# Side-chain edits in a minibinder against a phage XkdN-like protein

The site on the phage XkdN-like protein poses a problem of mixed chemistry. Its helices present aliphatic side chains, threonines and a tyrosine, bordered by acidic residues and by a glycine-containing loop with exposed backbone. A binder must cover the nonpolar surface while compensating polar groups for the water they lose.

Target sequence: MDKDKSEVFKSFTNKAIKRFQEKKVRKYRTLHIPSLDENIKIRNLDYPEIVECTEIEDENDPNAADKYTIYLAVVEPNLKEVAQEMMNQGLIQTYPEVVNIFEMSEITEIATEIMKLSGVLGNKKVTVVEELKNS

Starting binder, 83 residues in four helices: SKRERLERRLQEIEDRFADLGFDADVIVKFVGEITPDFEEAVDMLQQILDQVEAAHRAAGGGMNFLRLFFLAMRLVREFRRRR

Computed backbone of the complex, before any changes:
Amino acid sequence: MDKDKSEVFKSFTNKAIKRFQEKKVRKYRTLHIPSLDENIKIRNLDYPEIVECTEIEDENDPNAADKYTIYLAVVEPNLKEVAQEMMNQGLIQTYPEVVNIFEMSEITEIATEIMKLSGVLGNKKVTVVEELKNS
Amino acid sequence: SKRERLERRLQEIEDRFADLGFDADVIVKFVGEITPDFEEAVDMLQQILDQVEAAHRAAGGGMNFLRLFFLAMRLVREFRRRR
């Protein structure tokens, strides 16, 4: 194999390394949820979490990956505690189902904002209250 | 040179992913993990882009960007399984 192919691949790899290092810094954003007239706080996802979200499939729920994304990334309110209480009351069967408190249009929009904050989607979205950075 | 052509193809592919609304870096990283061969990686990225663009057109431009990203990642996993 020629050194030229190796040099081009090293440049590609260096770009990926730089992006990976930038994603180690936790980012936060506050979103206003109209149906609830409440704010939620989301964080970015790291690389393994993004992969996990892309692997979620449910033939009976085309939004299952969106719901799991929200479940992972909402830091306020504590959705895991909310989910546990709802399960204790028999209202849901799985933890990610807690995200059904949001309207379907909101579920898709929240998941999109999480993936934007995570660097996966472009910055063409508008409605962000404030970008919060770690530290 | 062949390297210069491949670099231009990669840039064009990245630009077209950006036109669909997402940063291709994650997809490029995953394809790079499948193969160390730059030409093969660019060919895989082209095939993924073509299929994502075709799905977007088939939906009348109505697939949201998150759905297009999830489709792209499913295609990456399919290439990995074939190896």

All structures and changes in binding were computed predictions, not measurements. Each variant was made from, and compared with, the best design at that point, called the parent sequence.

## L66->P

The edit L66->P, in binder helix 4, had a negative predicted effect. The leucine had rested against target A111, M115 and L121, whereas the proline variant could not be placed reliably. Proline has a shorter reach and lacks a backbone NH, so it may have given up nonpolar contact, disturbed the helix, or both.

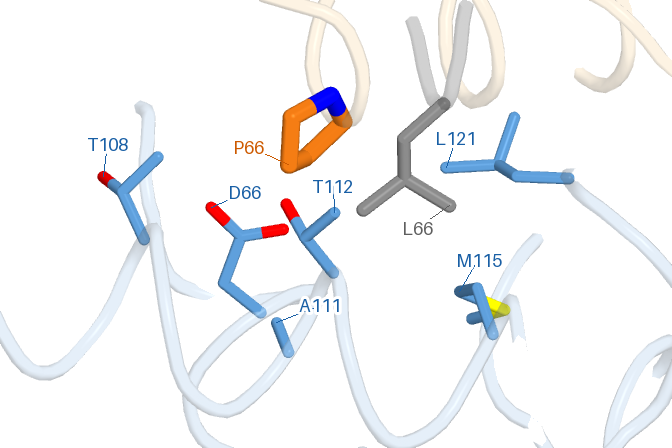
Binder edit L66->P, with the old side chain in gray, the new one in orange and target residues, including A111, M115 and L121, in blue. Only one of the repeated predictions is pictured each time, with dashes for its possible hydrogen bonds; only those that persist from model to model count as bonds in the text.

## R67->M

With R67->M, also in helix 4, the binder was predicted to bind worse. The arginine had formed a salt bridge with target D66 and a hydrogen bond to the backbone of target P62. No dependable model of the new complex emerged, but methionine can make neither interaction, which plausibly explains the loss.

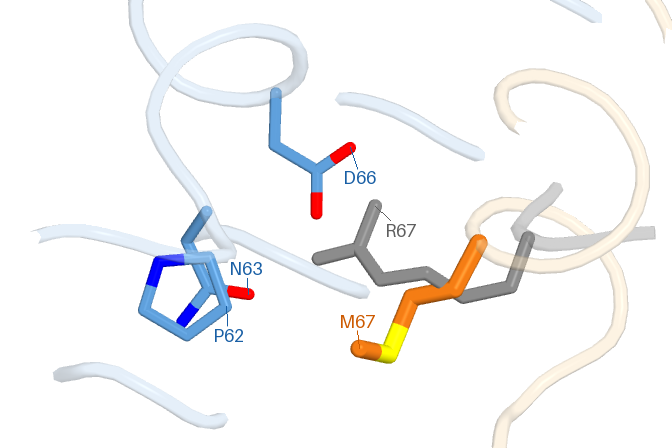
Binder edit R67->M beside target P62, N63 and D66.

## R67->E

The charge reversal R67->E was predicted to weaken binding. The variant's placement was uncertain, although glutamate would bring a negative charge toward target D66 and could not donate a hydrogen bond to the target P62 backbone. Together with the methionine result, this suggested a need for a positively charged donor here.

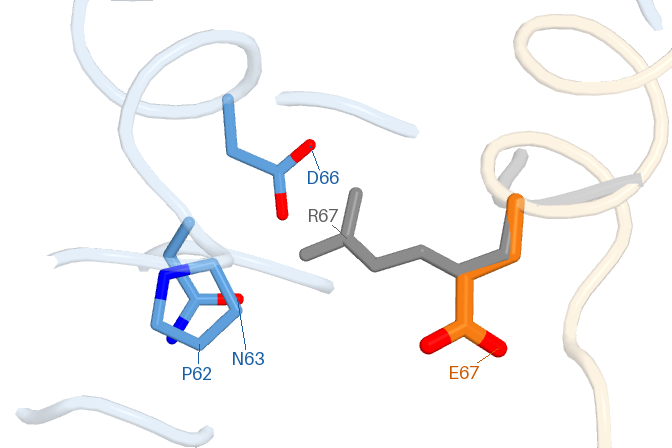
Binder edit R67->E, laid onto the parent's pose, with target P62, N63 and D66.

## M73->Q

For M73->Q in helix 4, the predicted effect was negative. The methionine had lain against target T54, and the glutamine's contacts could not be established. The two side chains are similar in length, so the likelier problem was a polar amide where the threonine's methyl group favors a nonpolar neighbor.

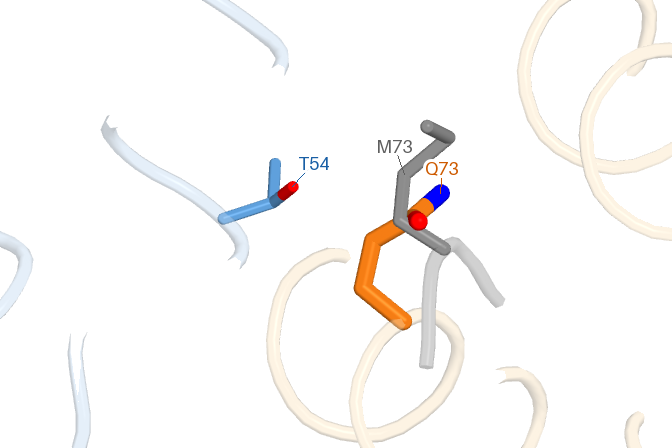
Binder edit M73->Q next to target T54.

## K29->R

The K29->R variant, altered in helix 2, was predicted to bind far better and became the parent sequence. The lysine had both touched target Y47 and hydrogen-bonded to it, while the arginine kept only the packing. The binder shifted, and its E33 gained a hydrogen bond and close contact with Y47. Binder R3, F30 and L66 lost their respective contacts with target D4, Y47 and L121.

Because the charge was unchanged, the gain may have come from arginine's broad, flat guanidinium group and the new arrangement around the tyrosine.

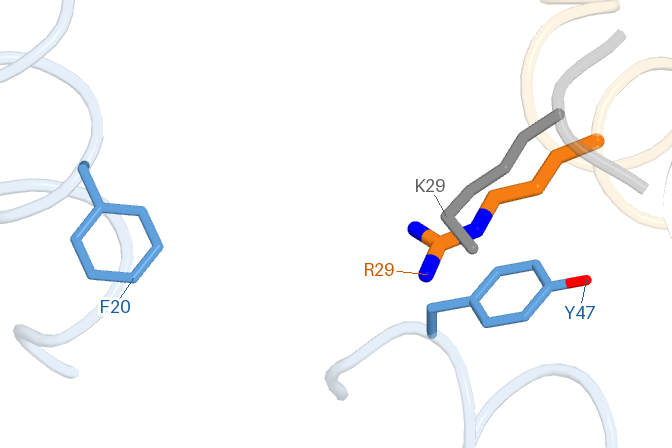
Binder edit K29->R with target F20 and Y47.

## F38->E

Introducing F38->E into helix 3 had a large negative predicted effect. Binder F38 had touched target V8 in the starting design, but it had no stable partner in this parent, and neither did the glutamate. The binder moved, bringing its D25 into a salt bridge with target R19 and its V26 and V28 against target F20 and F12, respectively. Binder E33 lost its hold on target Y47. The damage therefore appeared indirect, and the added contacts did not offset it.

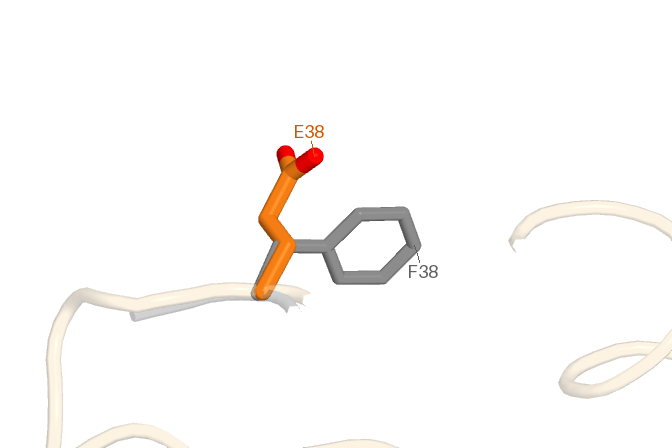
Binder edit F38->E, with the parent laid onto the new pose and no target residue near enough to draw.

## D23->N

The predicted effect of D23->N, in the loop before helix 2, was positive, and the edit was carried forward with K29->R. The aspartate had made backbone-to-backbone hydrogen bonds with target V120 and G122, and had lain against target K124 in a salt bridge. Asparagine retained only the V120 bond. These contacts do not explain the gain, though a neutral amide may be less costly than a carboxylate to shield from water beside the target's backbone.

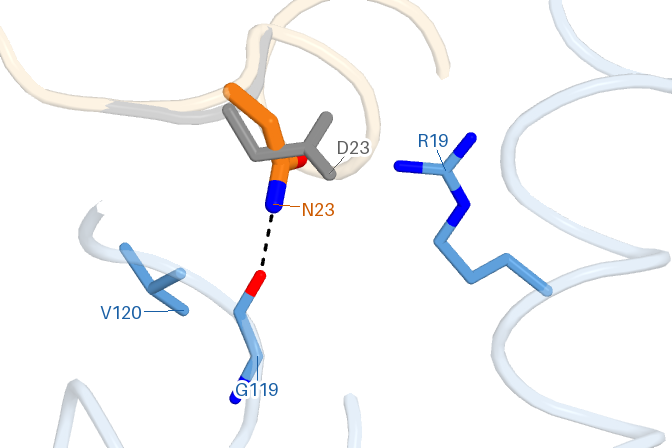
Binder edit D23->N, with the parent laid onto the new pose, near target R19, G119 and V120.

## N23->F

Placing an aromatic ring at the same position, N23->F, gave a variant predicted to bind far worse. The backbone bond to target V120 persisted, and the ring added contacts with target L121, G122 and K124, but binder E33 parted from target Y47. A bulky group in this loop may have been accommodated at the expense of the fit along helix 2.

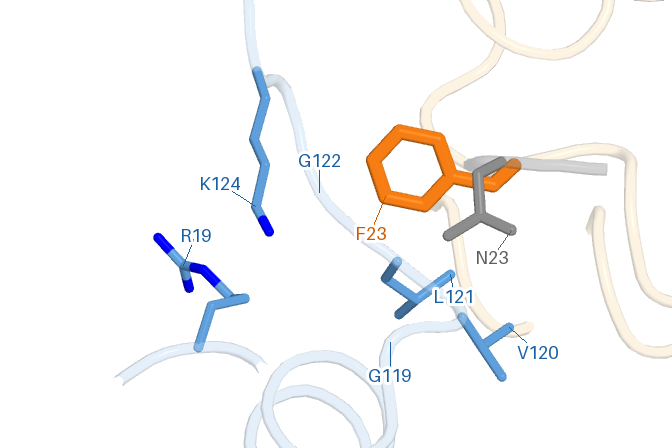
Binder edit N23->F with target V120, L121, G122 and K124.

## F38->E in the K29->R/D23->N background

When F38->E was made in the parent sequence containing N23, predicted binding was essentially unchanged, and the edit was not kept. Neither side chain engaged the target consistently. The earlier penalty thus seemed to depend on the sequence background and the accompanying shift, more than on any need for phenylalanine.

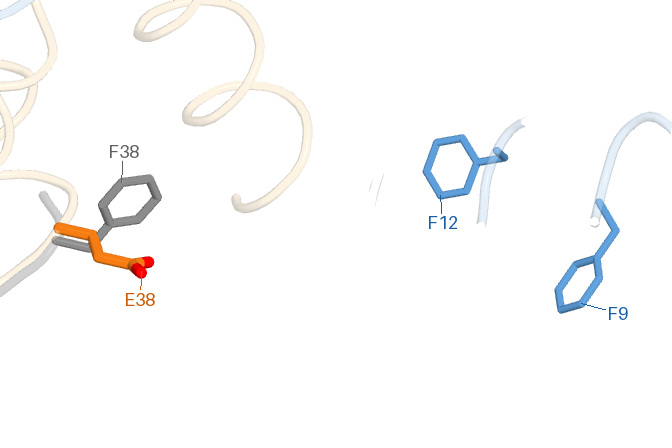
Binder edit F38->E with target F9 and F12.

## V26->K

Predicted binding fell sharply with V26->K in helix 2. The valine had nestled against target Y47 and I50, and the lysine variant yielded no trustworthy binding geometry. A long, charged side chain probably suited this nonpolar patch poorly, since burying an unpaired charge is costly.

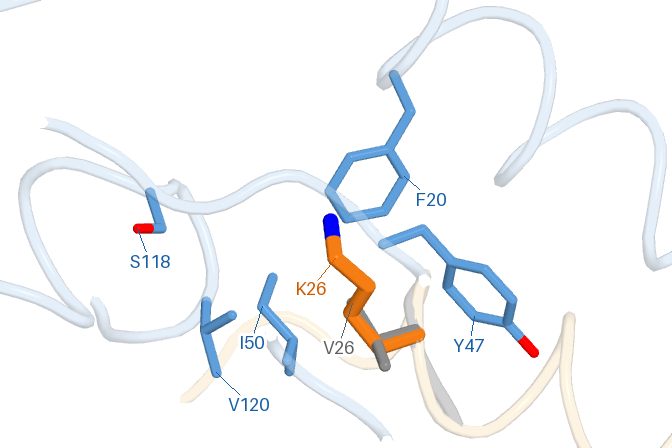
Binder edit V26->K, laid onto the parent's pose, among target F20, Y47, I50 and V120.

## H56->N

The helix 3 edit H56->N had a neutral predicted effect, leaving the parent sequence in place. Neither histidine nor asparagine made lasting contact with the target, consistent with a position outside the interface that tolerates a polar exchange.

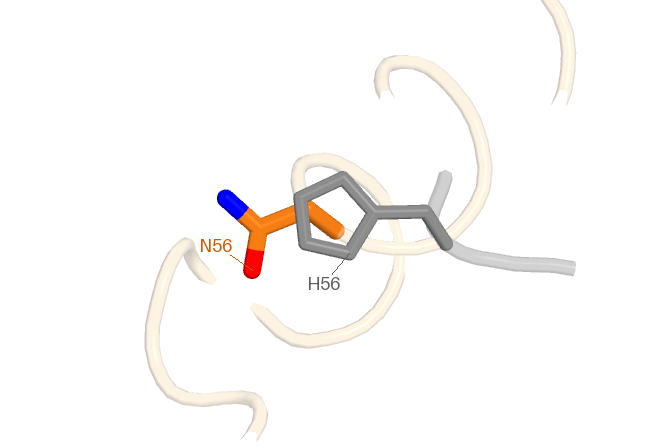
Binder edit H56->N, with no target residue close enough to be shown.

## E4->D

With E4->D in helix 1, the binder was predicted to bind about as well as before, and the edit was not retained. The side chain became one methylene shorter but kept its charge, and it had no regular target partner at either length.

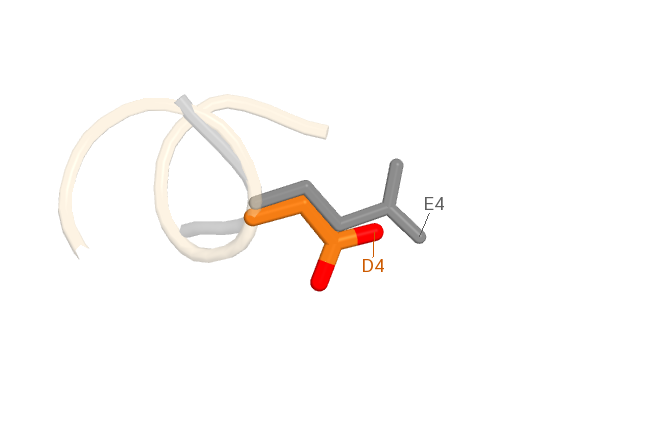
Binder edit E4->D, with the parent laid onto the new pose and no target residue within drawing range.

## E14->D

The same exchange farther along helix 1, E14->D, had a strongly negative predicted effect. The glutamate had no persistent target contact, and the variant could not be positioned with confidence, so contacts offer no explanation. Aspartate favors helices less than glutamate does, which might matter more here than near the chain's start at position 4.

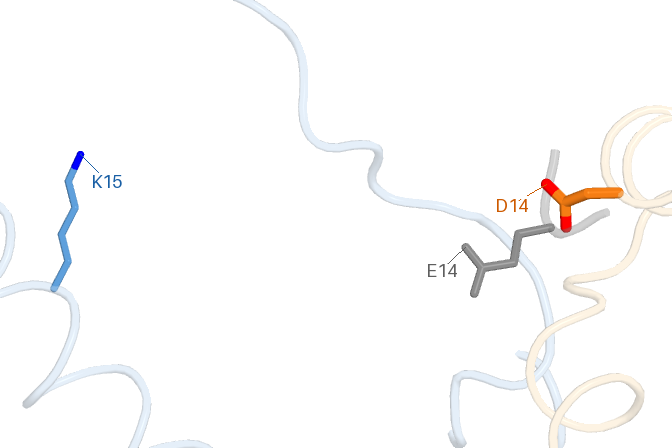
Binder edit E14->D near target K15.

## F70->L

The F70->L variant, changed in helix 4, was predicted to bind much worse. Phenylalanine had spanned target T54, A65 and M115. Leucine still met T54 and A65 but no longer reached M115, and the binder shifted. Nonpolar character alone was apparently insufficient, and the ring's size and shape probably helped it bridge these target helices.

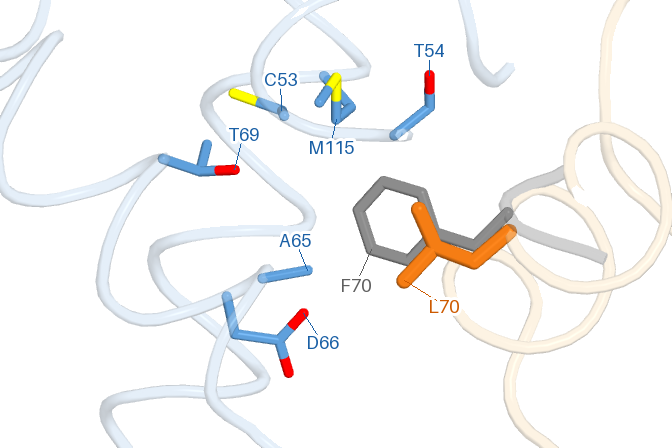
Binder edit F70->L among target residues including T54, A65 and M115.

## R29->L

A large negative effect was predicted for R29->L in helix 2. Leucine kept the arginine's contact with target Y47 and added target T13 and I17. In the altered pose, binder V28 met target F9, binder F65 met target L121, and the backbone of binder P36 hydrogen-bonded to target S6. However, binder E33 separated from Y47, and binder R67 lost its salt bridge to target D66.

Of the residues compared at position 29, arginine seemed best able to support a pose with both of these polar interactions.

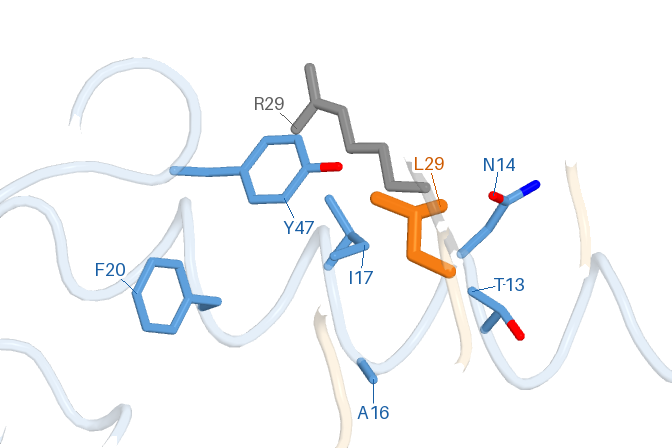
Binder edit R29->L with target T13, I17, F20 and Y47.

## V28->W

Enlarging a helix 2 side chain through V28->W made predicted binding far worse. The valine had no sustained target contact in this parent, and the tryptophan variant's binding mode was unresolved. The large indole may have crowded the binder's own helices or the nearby target surface, but the contacts do not establish a cause.

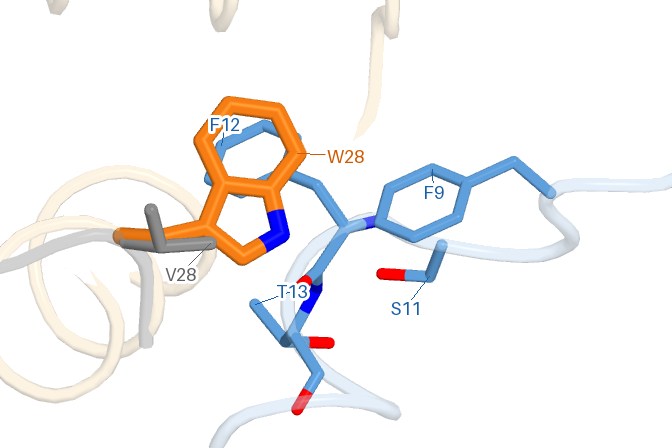
Binder edit V28->W, laid onto the parent's pose, near target F9, S11, F12 and T13.

## E7->K

Reversing a helix 1 charge with E7->K produced no appreciable predicted change, and the parent sequence was retained. Binder E7 had touched target V8 in the starting design, but neither it nor the lysine held a steady contact in this background. The sign of the charge seemed to matter little.

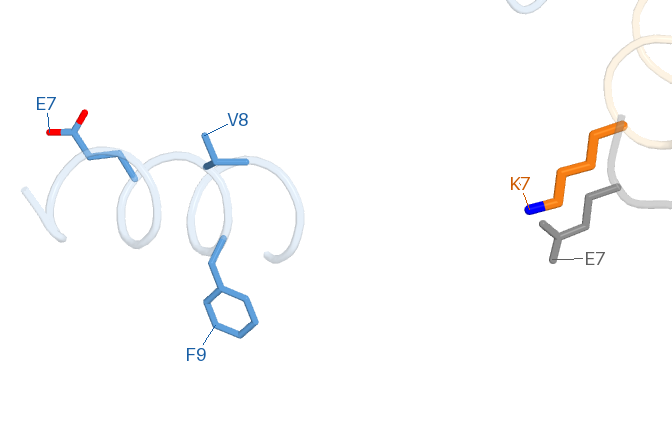
Binder edit E7->K beside the target's own E7, V8 and F9.

## F65->P

The variant carrying F65->P, near the start of helix 4, was predicted to bind better, and the edit was kept. Both phenylalanine and proline only grazed target L121, so direct contact did not account for the gain. Proline is often well tolerated at a helix's beginning and may have steadied the backbone. At binder position 66, by contrast, it had replaced a side chain that was well engaged with the target.

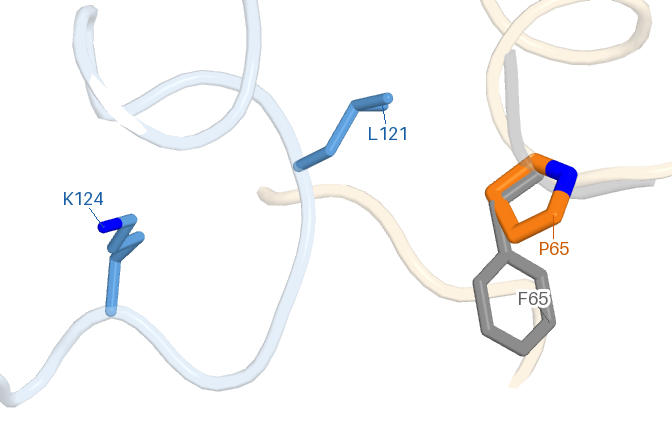
Binder edit F65->P with target L121 and K124.

## D23->N/K29->R/F65->P

The best design overall combined D23->N/K29->R/F65->P. It was predicted to bind far better than the starting design, and its interface was modelled with confidence.

Final binder sequence: SKRERLERRLQEIEDRFADLGFNADVIVRFVGEITPDFEEAVDMLQQILDQVEAAHRAAGGGMNPLRLFFLAMRLVREFRRRR

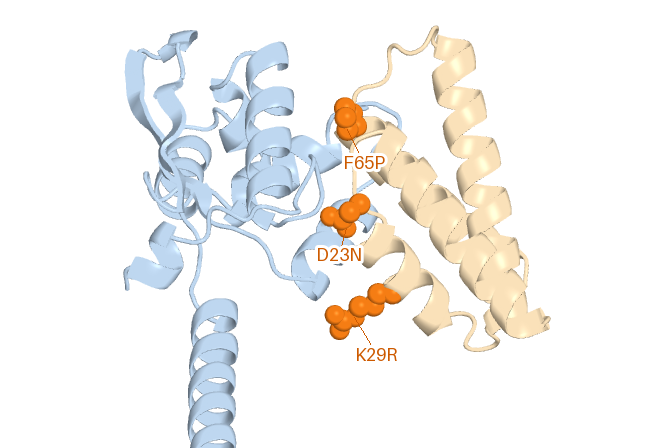
The whole final complex, with the target in pale blue, the binder in pale orange and the side chains that differ from the start as orange spheres.

## What the predictions favor at this site

The predictions favored a nonpolar center on binder helix 4. In the final model, L66 covered target A111, M115 and L121, F69 met target I50, T54 and V120, F70 bridged target T54, A65 and M115, and M73 lay against target T54. Leucine at 66, an aromatic ring at 70 and methionine at 73 each outperformed the replacement tried. Arginines matched the acidic border, with binder R67, R74 and R77 pairing with target D66, E57 and E55, respectively, although only R67 was tested by editing.

On helix 2, the favored arrangement around target Y47 was a small nonpolar residue at binder position 26, arginine at 29 and a hydrogen-bonding glutamate at 33. Binder E33 was never edited, so its importance is inferred from the outcomes that accompanied the gain or loss of its contact. In the binder loop, G21 and N23 bonded to the backbone of target G122 and V120, while F22 rested on target L121. A small neutral amide was preferred at 23, where it also hydrogen-bonded to the target G119 backbone in the final model.

The predictions argued against an aromatic ring at binder position 23, lysine at 26, tryptophan at 28, leucine at 29 or 70, proline at 66, loss of the positive charge at 67 and a polar amide at 73. Positions without target contacts were often tolerant, but E14->D showed that even a conservative edit there could carry a large predicted cost. Extra contacts were not favored when they came with the loss of the polar interactions at target Y47 or D66.